# Side-chain swaps in a nanobody against a streptococcal NUDIX protein

Target, a NUDIX domain-containing protein from Streptococcus gallinaceus: MRATVIILDESERYAIAIGRMKNGRSYLVWPGGRIEEGETPEQAAVREIQEELAISLEMSSLEQLEATAEGMTFLAATKLQRQPLEIGGEERERMTEYNAYQPYWQELAHLDQVSIFPLISLERIKKK

Starting nanobody: EVQLVESGGGLVQAGGSLRLSCVASGIDFDLIFAAWYRQPPGNERDWVATILNRYKNYADSVKGRFTVSRDNAKNTLYLQMNSLEPEDTATYYCWDFSSAIWGQGTLVTVSS

Predicted structure:
Amino acid sequence: MRATVIILDESERYAIAIGRMKNGRSYLVWPGGRIEEGETPEQAAVREIQEELAISLEMSSLEQLEATAEGMTFLAATKLQRQPLEIGGEERERMTEYNAYQPYWQELAHLDQVSIFPLISLERIKKK
Amino acid sequence: EVQLVESGGGLVQAGGSLRLSCVASGIDFDLIFAAWYRQPPGNERDWVATILNRYKNYADSVKGRFTVSRDNAKNTLYLQMNSLEPEDTATYYCWDFSSAIWGQGTLVTVSS
Repeated sequence: MRATVIILDESERYAIAIGRMKNGRSYLVWPGGRIEEGETPEQAAVREIQEELAISLEMSSLEQLEATAEGMTFLAATKLQRQPLEIGGEERERMTEYNAYQPYWQELAHLDQVSIFPLISLERIKKK
Repeated sequence: EVQLVESGGGLVQAGGSLRLSCVASGIDFDLIFAAWYRQPPGNERDWVATILNRYKNYADSVKGRFTVSRDNAKNTLYLQMNSLEPEDTATYYCWDFSSAIWGQGTLVTVSS
């Protein structure tokens, strides 16, 4: 089970995504991670965002967008200024030449041109 | 609006070198996550190289011969191509992950 958070910029035209380069493969994921034993999806969401992005979200700021058998996707009510993104200290310490992890701002207008996991449509993001 | 423009293509003999450039305009940040692809005549577009911040990865067919790099001050992505072979003949495209757009391409022809 995975907790995922869509975090928008102030214009709502961009969202934080994460580029990965691991074992010769490049792929894209939304910020988030595994829900650990004894954690609610909201608790996992806040923890993962702090670990990955060094961003402190309030659980009360999370709005559920989608629930599936594989996890829960939230929209953060908190919007950020679109500035260069940092990697959280825990993830920075795990990065190697063969396991890279980089947050970046993804333009939402062209979301159908990329595959970012877990998949979520622009329509669902914008209807909130 | 983001635009990508490739240049530096041309005709070169096997064993030669070329450096391709991809200049980005209309971006708010560096080309932090970008790639080169190529489309040989009559074939599908194939991945060549990816740059993610300082990390780089290459297709097996070009490792050791091609180098991707970035100049943030010029918003430019480069592909240095050495030891060119006739099989490297293709239209080369750059791709920016953030904006999810392609450039228009630059043709590289490697003659034997």

The site spans target strands bearing Gly19, Met21, Leu28, Gln102 and Tyr104, loops bearing Arg82 and Met95 to Glu97, and helical His110. All structures and binding effects here are computed rather than measured.

Numbering is sequential along each chain, not by an antibody scheme. Every swap is in the nanobody, and each round is compared with the parent, the best design so far.

## Round 1: Y55V

Tyr55 in CDR2 rests against target Met95, Glu97 and Ala100. The swap to valine is predicted to be neutral and is not kept. Val55 trades target Met95 for Met21, and the backbone of binder Ser99 gains a hydrogen bond to target His110. A branched nonpolar group may cover enough surface to replace the ring.

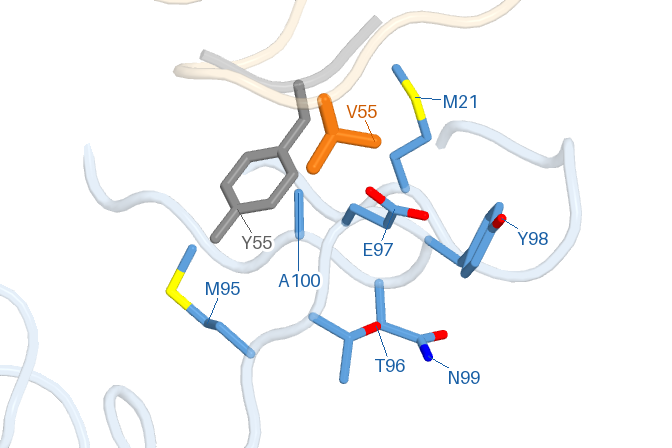
Y55V near target Met21, Met95, Glu97 and Ala100, with the old side chain gray, the new one orange and target residues blue. In every panel, a dashed line is a polar contact in that particular model; some don't hold up in repeat predictions, and the text doesn't count them.

## Round 2: K56T

Lys56 in CDR2 only grazes target Met21. The threonine variant is a better predicted binder and becomes the parent. Thr56 makes the same marginal contact, so the contacts do not explain the gain.

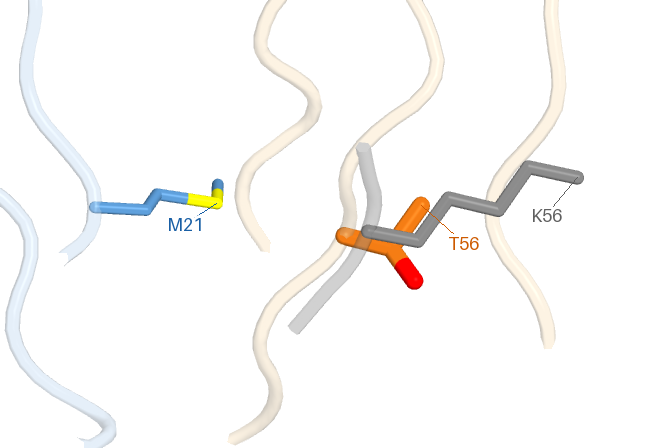
K56T beside target Met21.

## Round 3: Y55S

Serine replaces Tyr55, which lies on target Met95, Glu97 and Ala100. This design is predicted to bind far worse, and no reliable complex emerges. Unlike valine, small polar serine probably offers too little nonpolar surface.

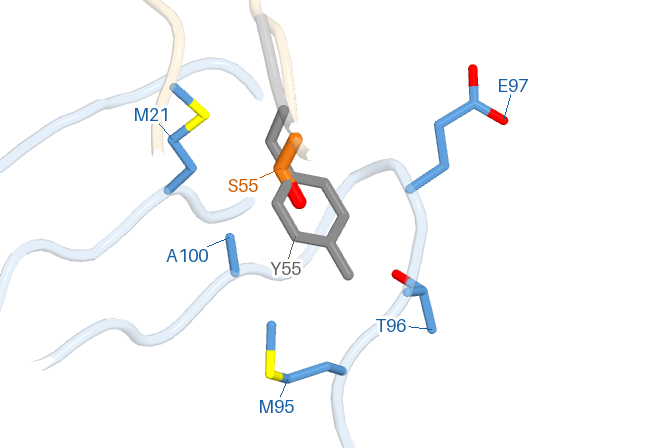
Y55S near target Met95, Glu97 and Ala100.

## Round 4: A100R

Binder Ala100 in CDR3 lightly touches target Gln106, His110, Gln113 and Val114. Arginine here is predicted to be strongly deleterious. Its placement is uncertain, but a long, charged side chain may not fit beside the target helix.

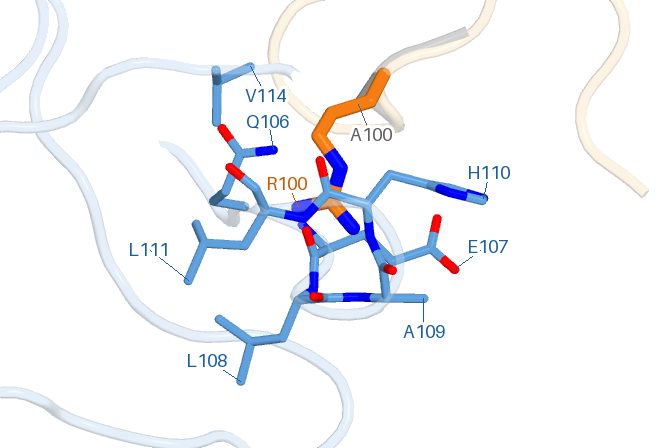
A100R near target Gln106, His110 and Val114.

## Round 5: T50Y

Thr50 in CDR2 sits against target Met21. With tyrosine, the design comes out far behind in the prediction and lacks a dependable pose. The ring plausibly crowds a methionine that threonine already reaches.

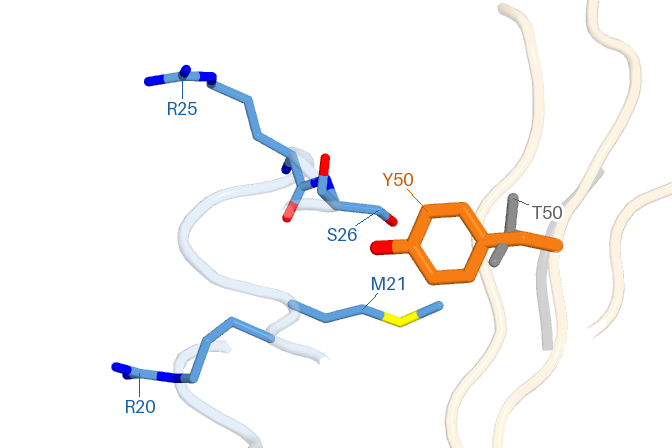
T50Y near target Arg20, Met21 and Ser26.

## Round 6: S98A and A100G

In CDR3, Ser98 contacts target Tyr104 and hydrogen-bonds with Trp105, Gln106 and Glu107, while binder Ala100 skims the target around His110. The double swap is superior by the score and becomes the parent.

Ala98 keeps the target Tyr104 contact and the backbone bond to Gln106, and Gly100 brushes target Gln113 and Val114. Binder Phe33 and Phe97 gain target Ser26, and Ser99 settles on target His110. Binder Phe29 loses target Gln83 and Pro84, and Phe33 loses target Tyr104. Smaller side chains may let the loop reseat, though this round cannot credit either swap alone.

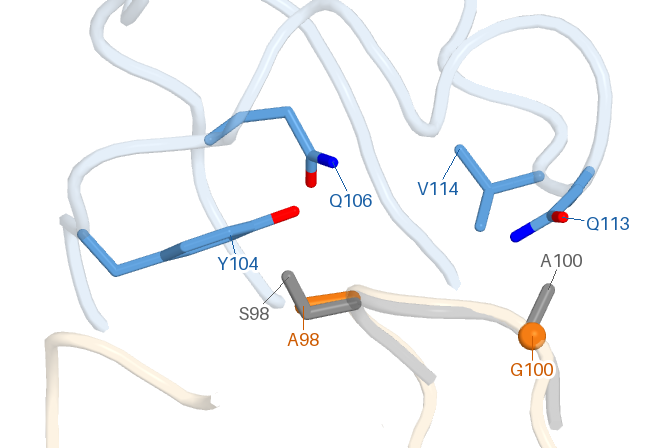
S98A and A100G with target Tyr104, Gln106, Gln113 and Val114.

## Round 7: N53D and G100E

Asn53 in CDR2 lies against target Gln102 and hydrogen-bonds to it, while Gly100 just reaches target Gln113 and Val114. The acidic pair gives a much poorer predicted binder with no settled pose. Aspartate lacks asparagine's side-chain hydrogen-bond donor and glutamate adds bulk, so either could be responsible.

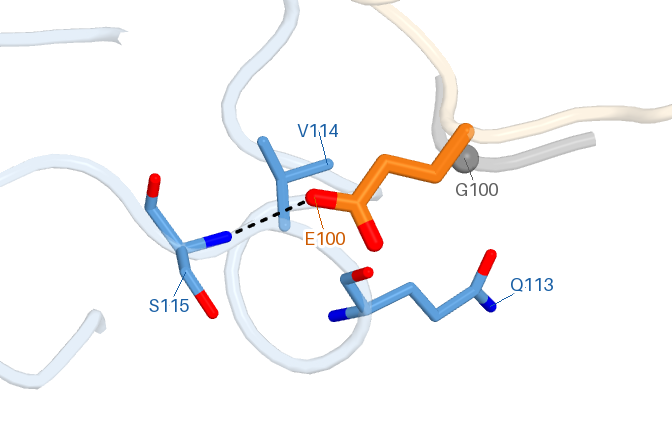
G100E near target Gln113, Val114 and Ser115.

## Round 8: A98S and S99R

Ala98 and Ser99 contact target Tyr104 and His110, respectively, and their backbones bond to target Gln106 and Gln113. Together the swaps leave the prediction about level, and the parent stays. Those contacts persist and Arg99 adds a salt bridge to target Glu107, but binder Tyr55 loses target Glu97. Gains and losses may cancel.

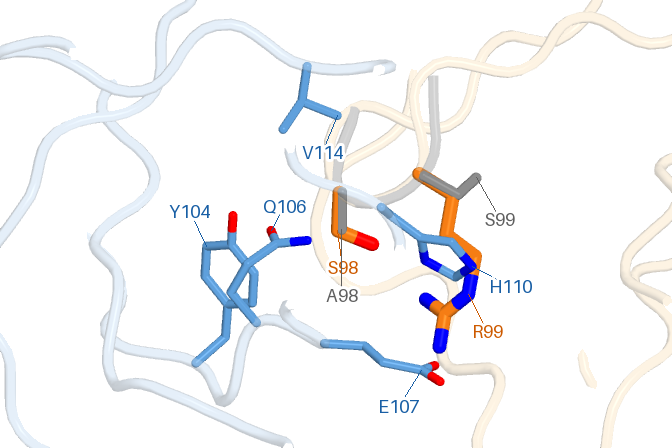
A98S and S99R with target Tyr104, Gln106, Glu107 and His110.

## Round 9: N53Q and N57I

In CDR2, Asn53 hydrogen-bonds to target Gln102 and Asn57 touches target Met21. The variant is far inferior by the score and cannot be placed reliably. Glutamine may overshoot the hydrogen bond, or isoleucine may fit poorly; the effects cannot be separated.

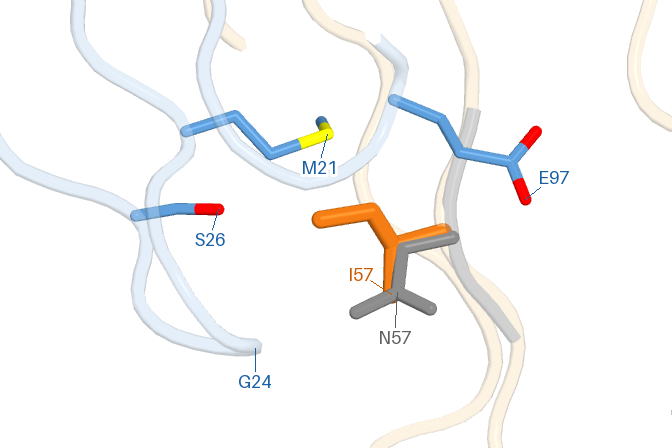
N57I near target Met21, Gly24 and Ser26.

## Round 10: Y55A

Tyr55 now covers target Met95, Thr96, Glu97 and Ala100. The alanine variant is predicted to bind worse. Ala55 makes only glancing contacts with target Met21, Thr96, Glu97 and Ala100, and binder Leu52 loses target Tyr101. Alongside the valine and serine results, this suggests a need for nonpolar bulk.

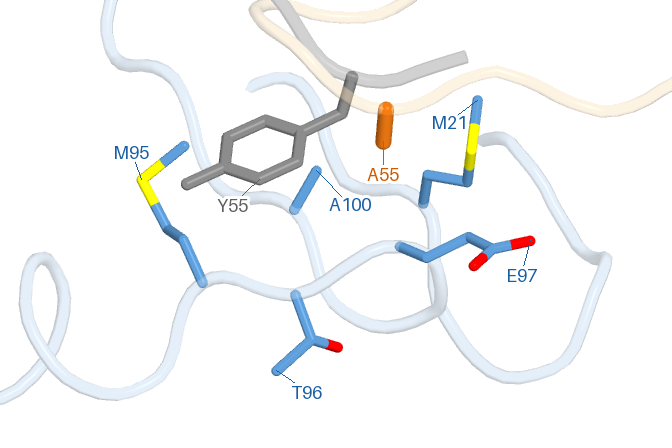
Y55A near target Met21, Met95, Thr96, Glu97 and Ala100.

## Round 11: F97D

Phe97 in CDR3 leans on target Ser26. Aspartate leaves the design far behind in the prediction, without a trustworthy pose. Exchanging a ring for a partly buried charge would probably cost both packing and hydration.

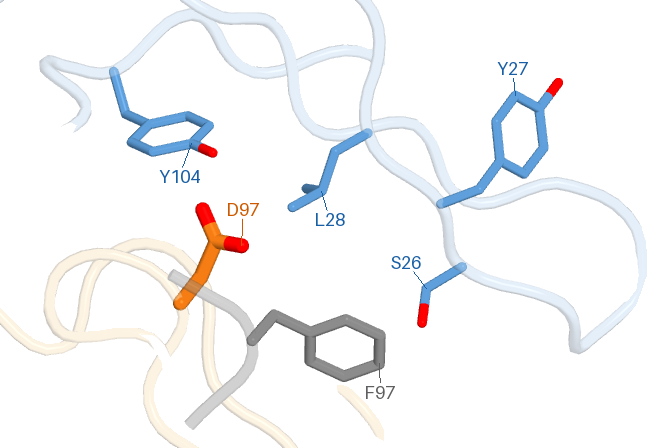
F97D near target Ser26, Leu28 and Tyr104.

## Round 12: G100R

Gly100 makes faint contact with target Gln113 and Val114. Arginine yields a far poorer predicted binder with no clear pose. This echoes round 4 and again suggests limited room.

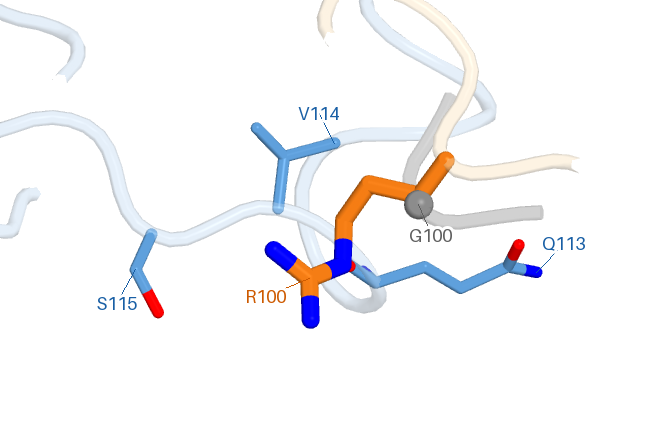
G100R near target Gln113, Val114 and Ser115.

## Round 13: S99R

Ser99 rests on target His110, with its backbone bonded to target Gln113. Arginine alone is predicted to be beneficial and is carried forward. Arg99 keeps the same partners, without round 8's salt bridge, so the contacts leave the gain unexplained. Its longer chain might cover the histidine better. The comparison with round 8 also suggests that Ala98 suits this loop better than serine.

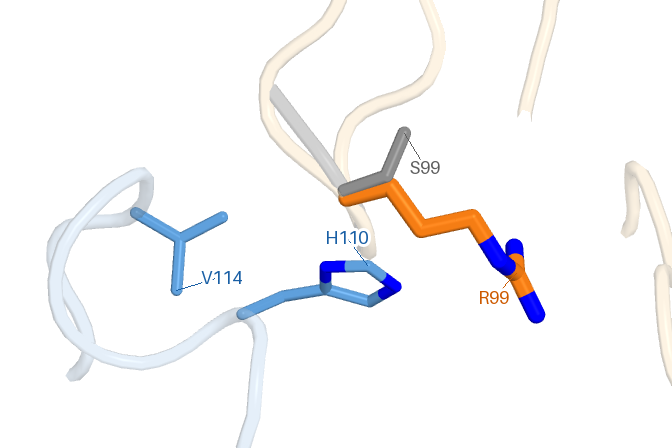
S99R beside target His110 and Val114.

## Round 14: L52F

Leu52 in CDR2 nestles among target Gly19, Arg20, Met21, Ala100, Tyr101 and Gln102. Phenylalanine is predicted to be highly deleterious, and no convincing complex results. A rigid, larger ring probably cannot fit the space leucine fills.

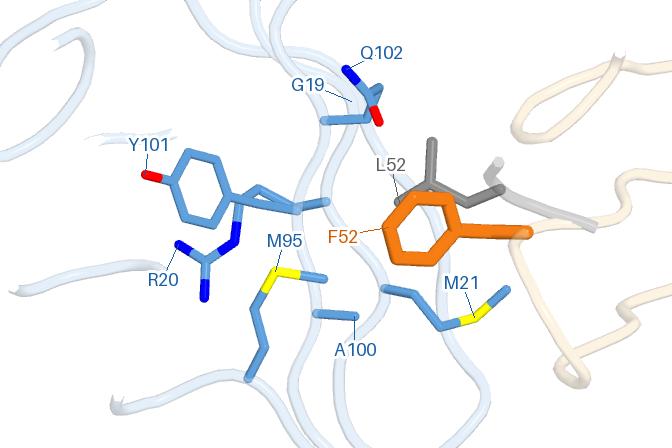
L52F among target Gly19, Met21, Tyr101 and Gln102.

## Round 15: G100D

Aspartate replaces Gly100 at the edge of target Gln113 and Val114. The design is predicted to bind much worse, and its pose is unresolved. Since both charge signs fare badly, size seems the likelier problem.

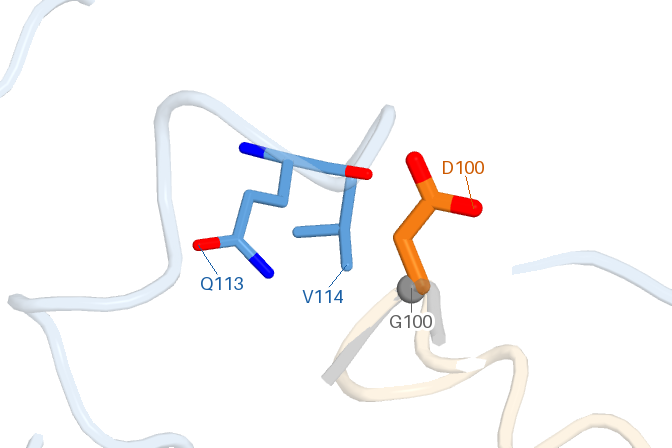
G100D near target Gln113 and Val114.

## Round 16: G100I

Gly100, in slight contact with target Gln113 and Val114, becomes isoleucine. This variant is far inferior by the score. Ile100 does pack against target His110, Gln113 and Val114, while binder Phe29 gains target Arg82 and Trp105, and Phe33 regains target Tyr104. However, binder Ile32, Phe33 and Leu52 lose target Gln102, Ser26 and Ala100, respectively. Even uncharged bulk appears to shift the nanobody off its preferred seat.

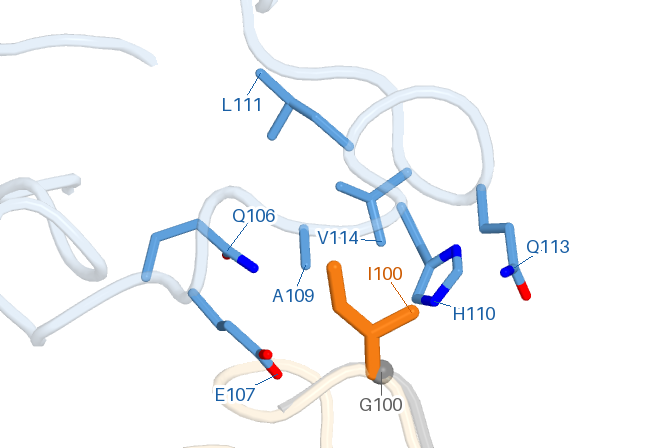
G100I with target His110, Gln113 and Val114.

## Round 17: A34M

Ala34 in CDR1 has no persistent target contact. Methionine is predicted to be neutral and is not retained. Met34 also stays clear of the target, which probably explains the indifference.

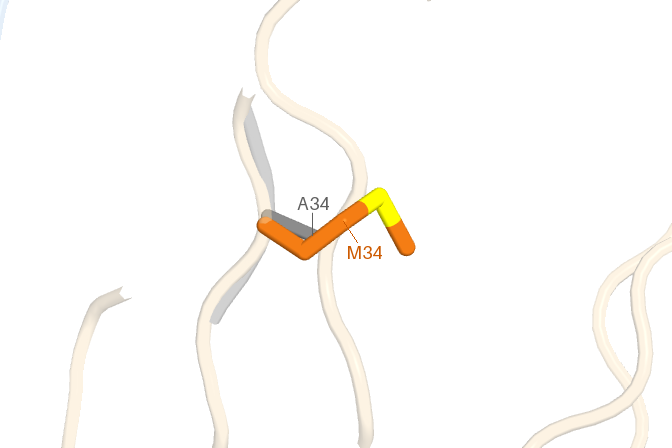
A34M, with no target residue close enough to draw.

## Round 18: F33Y

Phe33 in CDR1 lies across target Gly19, Ser26 and Leu28. With tyrosine, the design falls far behind in the prediction and has no credible pose. The added hydroxyl may lack room or a hydrogen-bond partner.

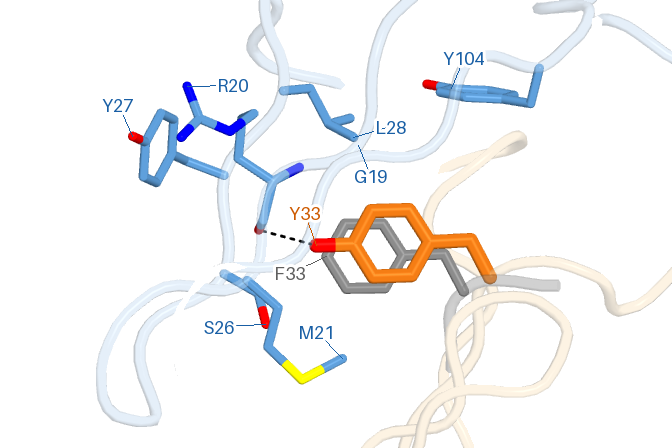
F33Y near target Gly19, Ser26 and Leu28.

## Round 19: F33T

Threonine replaces the same Phe33 over target Gly19, Ser26 and Leu28. The result is a much poorer predicted binder, again without a reliable pose. Threonine likely leaves the patch underfilled, so both swaps point to a close fit for phenylalanine.

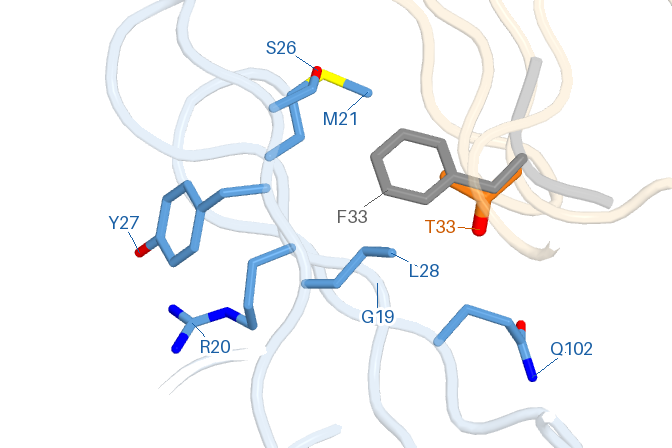
F33T near target Gly19, Ser26 and Leu28.

## The final design

The best design comes from round 13 and carries K56T, S98A, S99R and A100G. It is predicted to bind far better than the start, with a confidently modelled interface.

Final sequence: EVQLVESGGGLVQAGGSLRLSCVASGIDFDLIFAAWYRQPPGNERDWVATILNRYTNYADSVKGRFTVSRDNAKNTLYLQMNSLEPEDTATYYCWDFARGIWGQGTLVTVSS

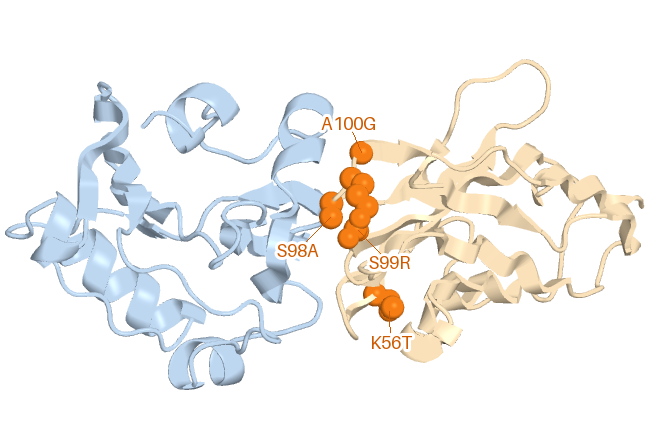
The final complex, with the target pale blue, the binder pale orange and side chains that differ from the start as orange spheres.

## What this target wants from a binder

The predictions favor closely fitted side chains on the target strands: binder Phe33 over target Gly19, Ser26 and Leu28, Leu52 between target Met21 and Gln102, compact Thr50 on target Met21, and Phe97 on target Ser26. Binder position 55 needs nonpolar bulk, with tyrosine or valine serving.

Binder Asn53 hydrogen-bonds to target Gln102, though it was never swapped alone. Binder Ile32 against target Gln102 and the salt bridge from Asp28 to target Arg82 persist but are untested. Thr56 is favored over lysine for unclear reasons.

In CDR3, the predictions favor Ala98 against target Tyr104, Arg99 against target His110, and glycine or at most alanine at position 100. They disfavor larger residues at binder positions 50, 52 and 100, serine or alanine at 55, aspartate at 97, and tyrosine or threonine at 33.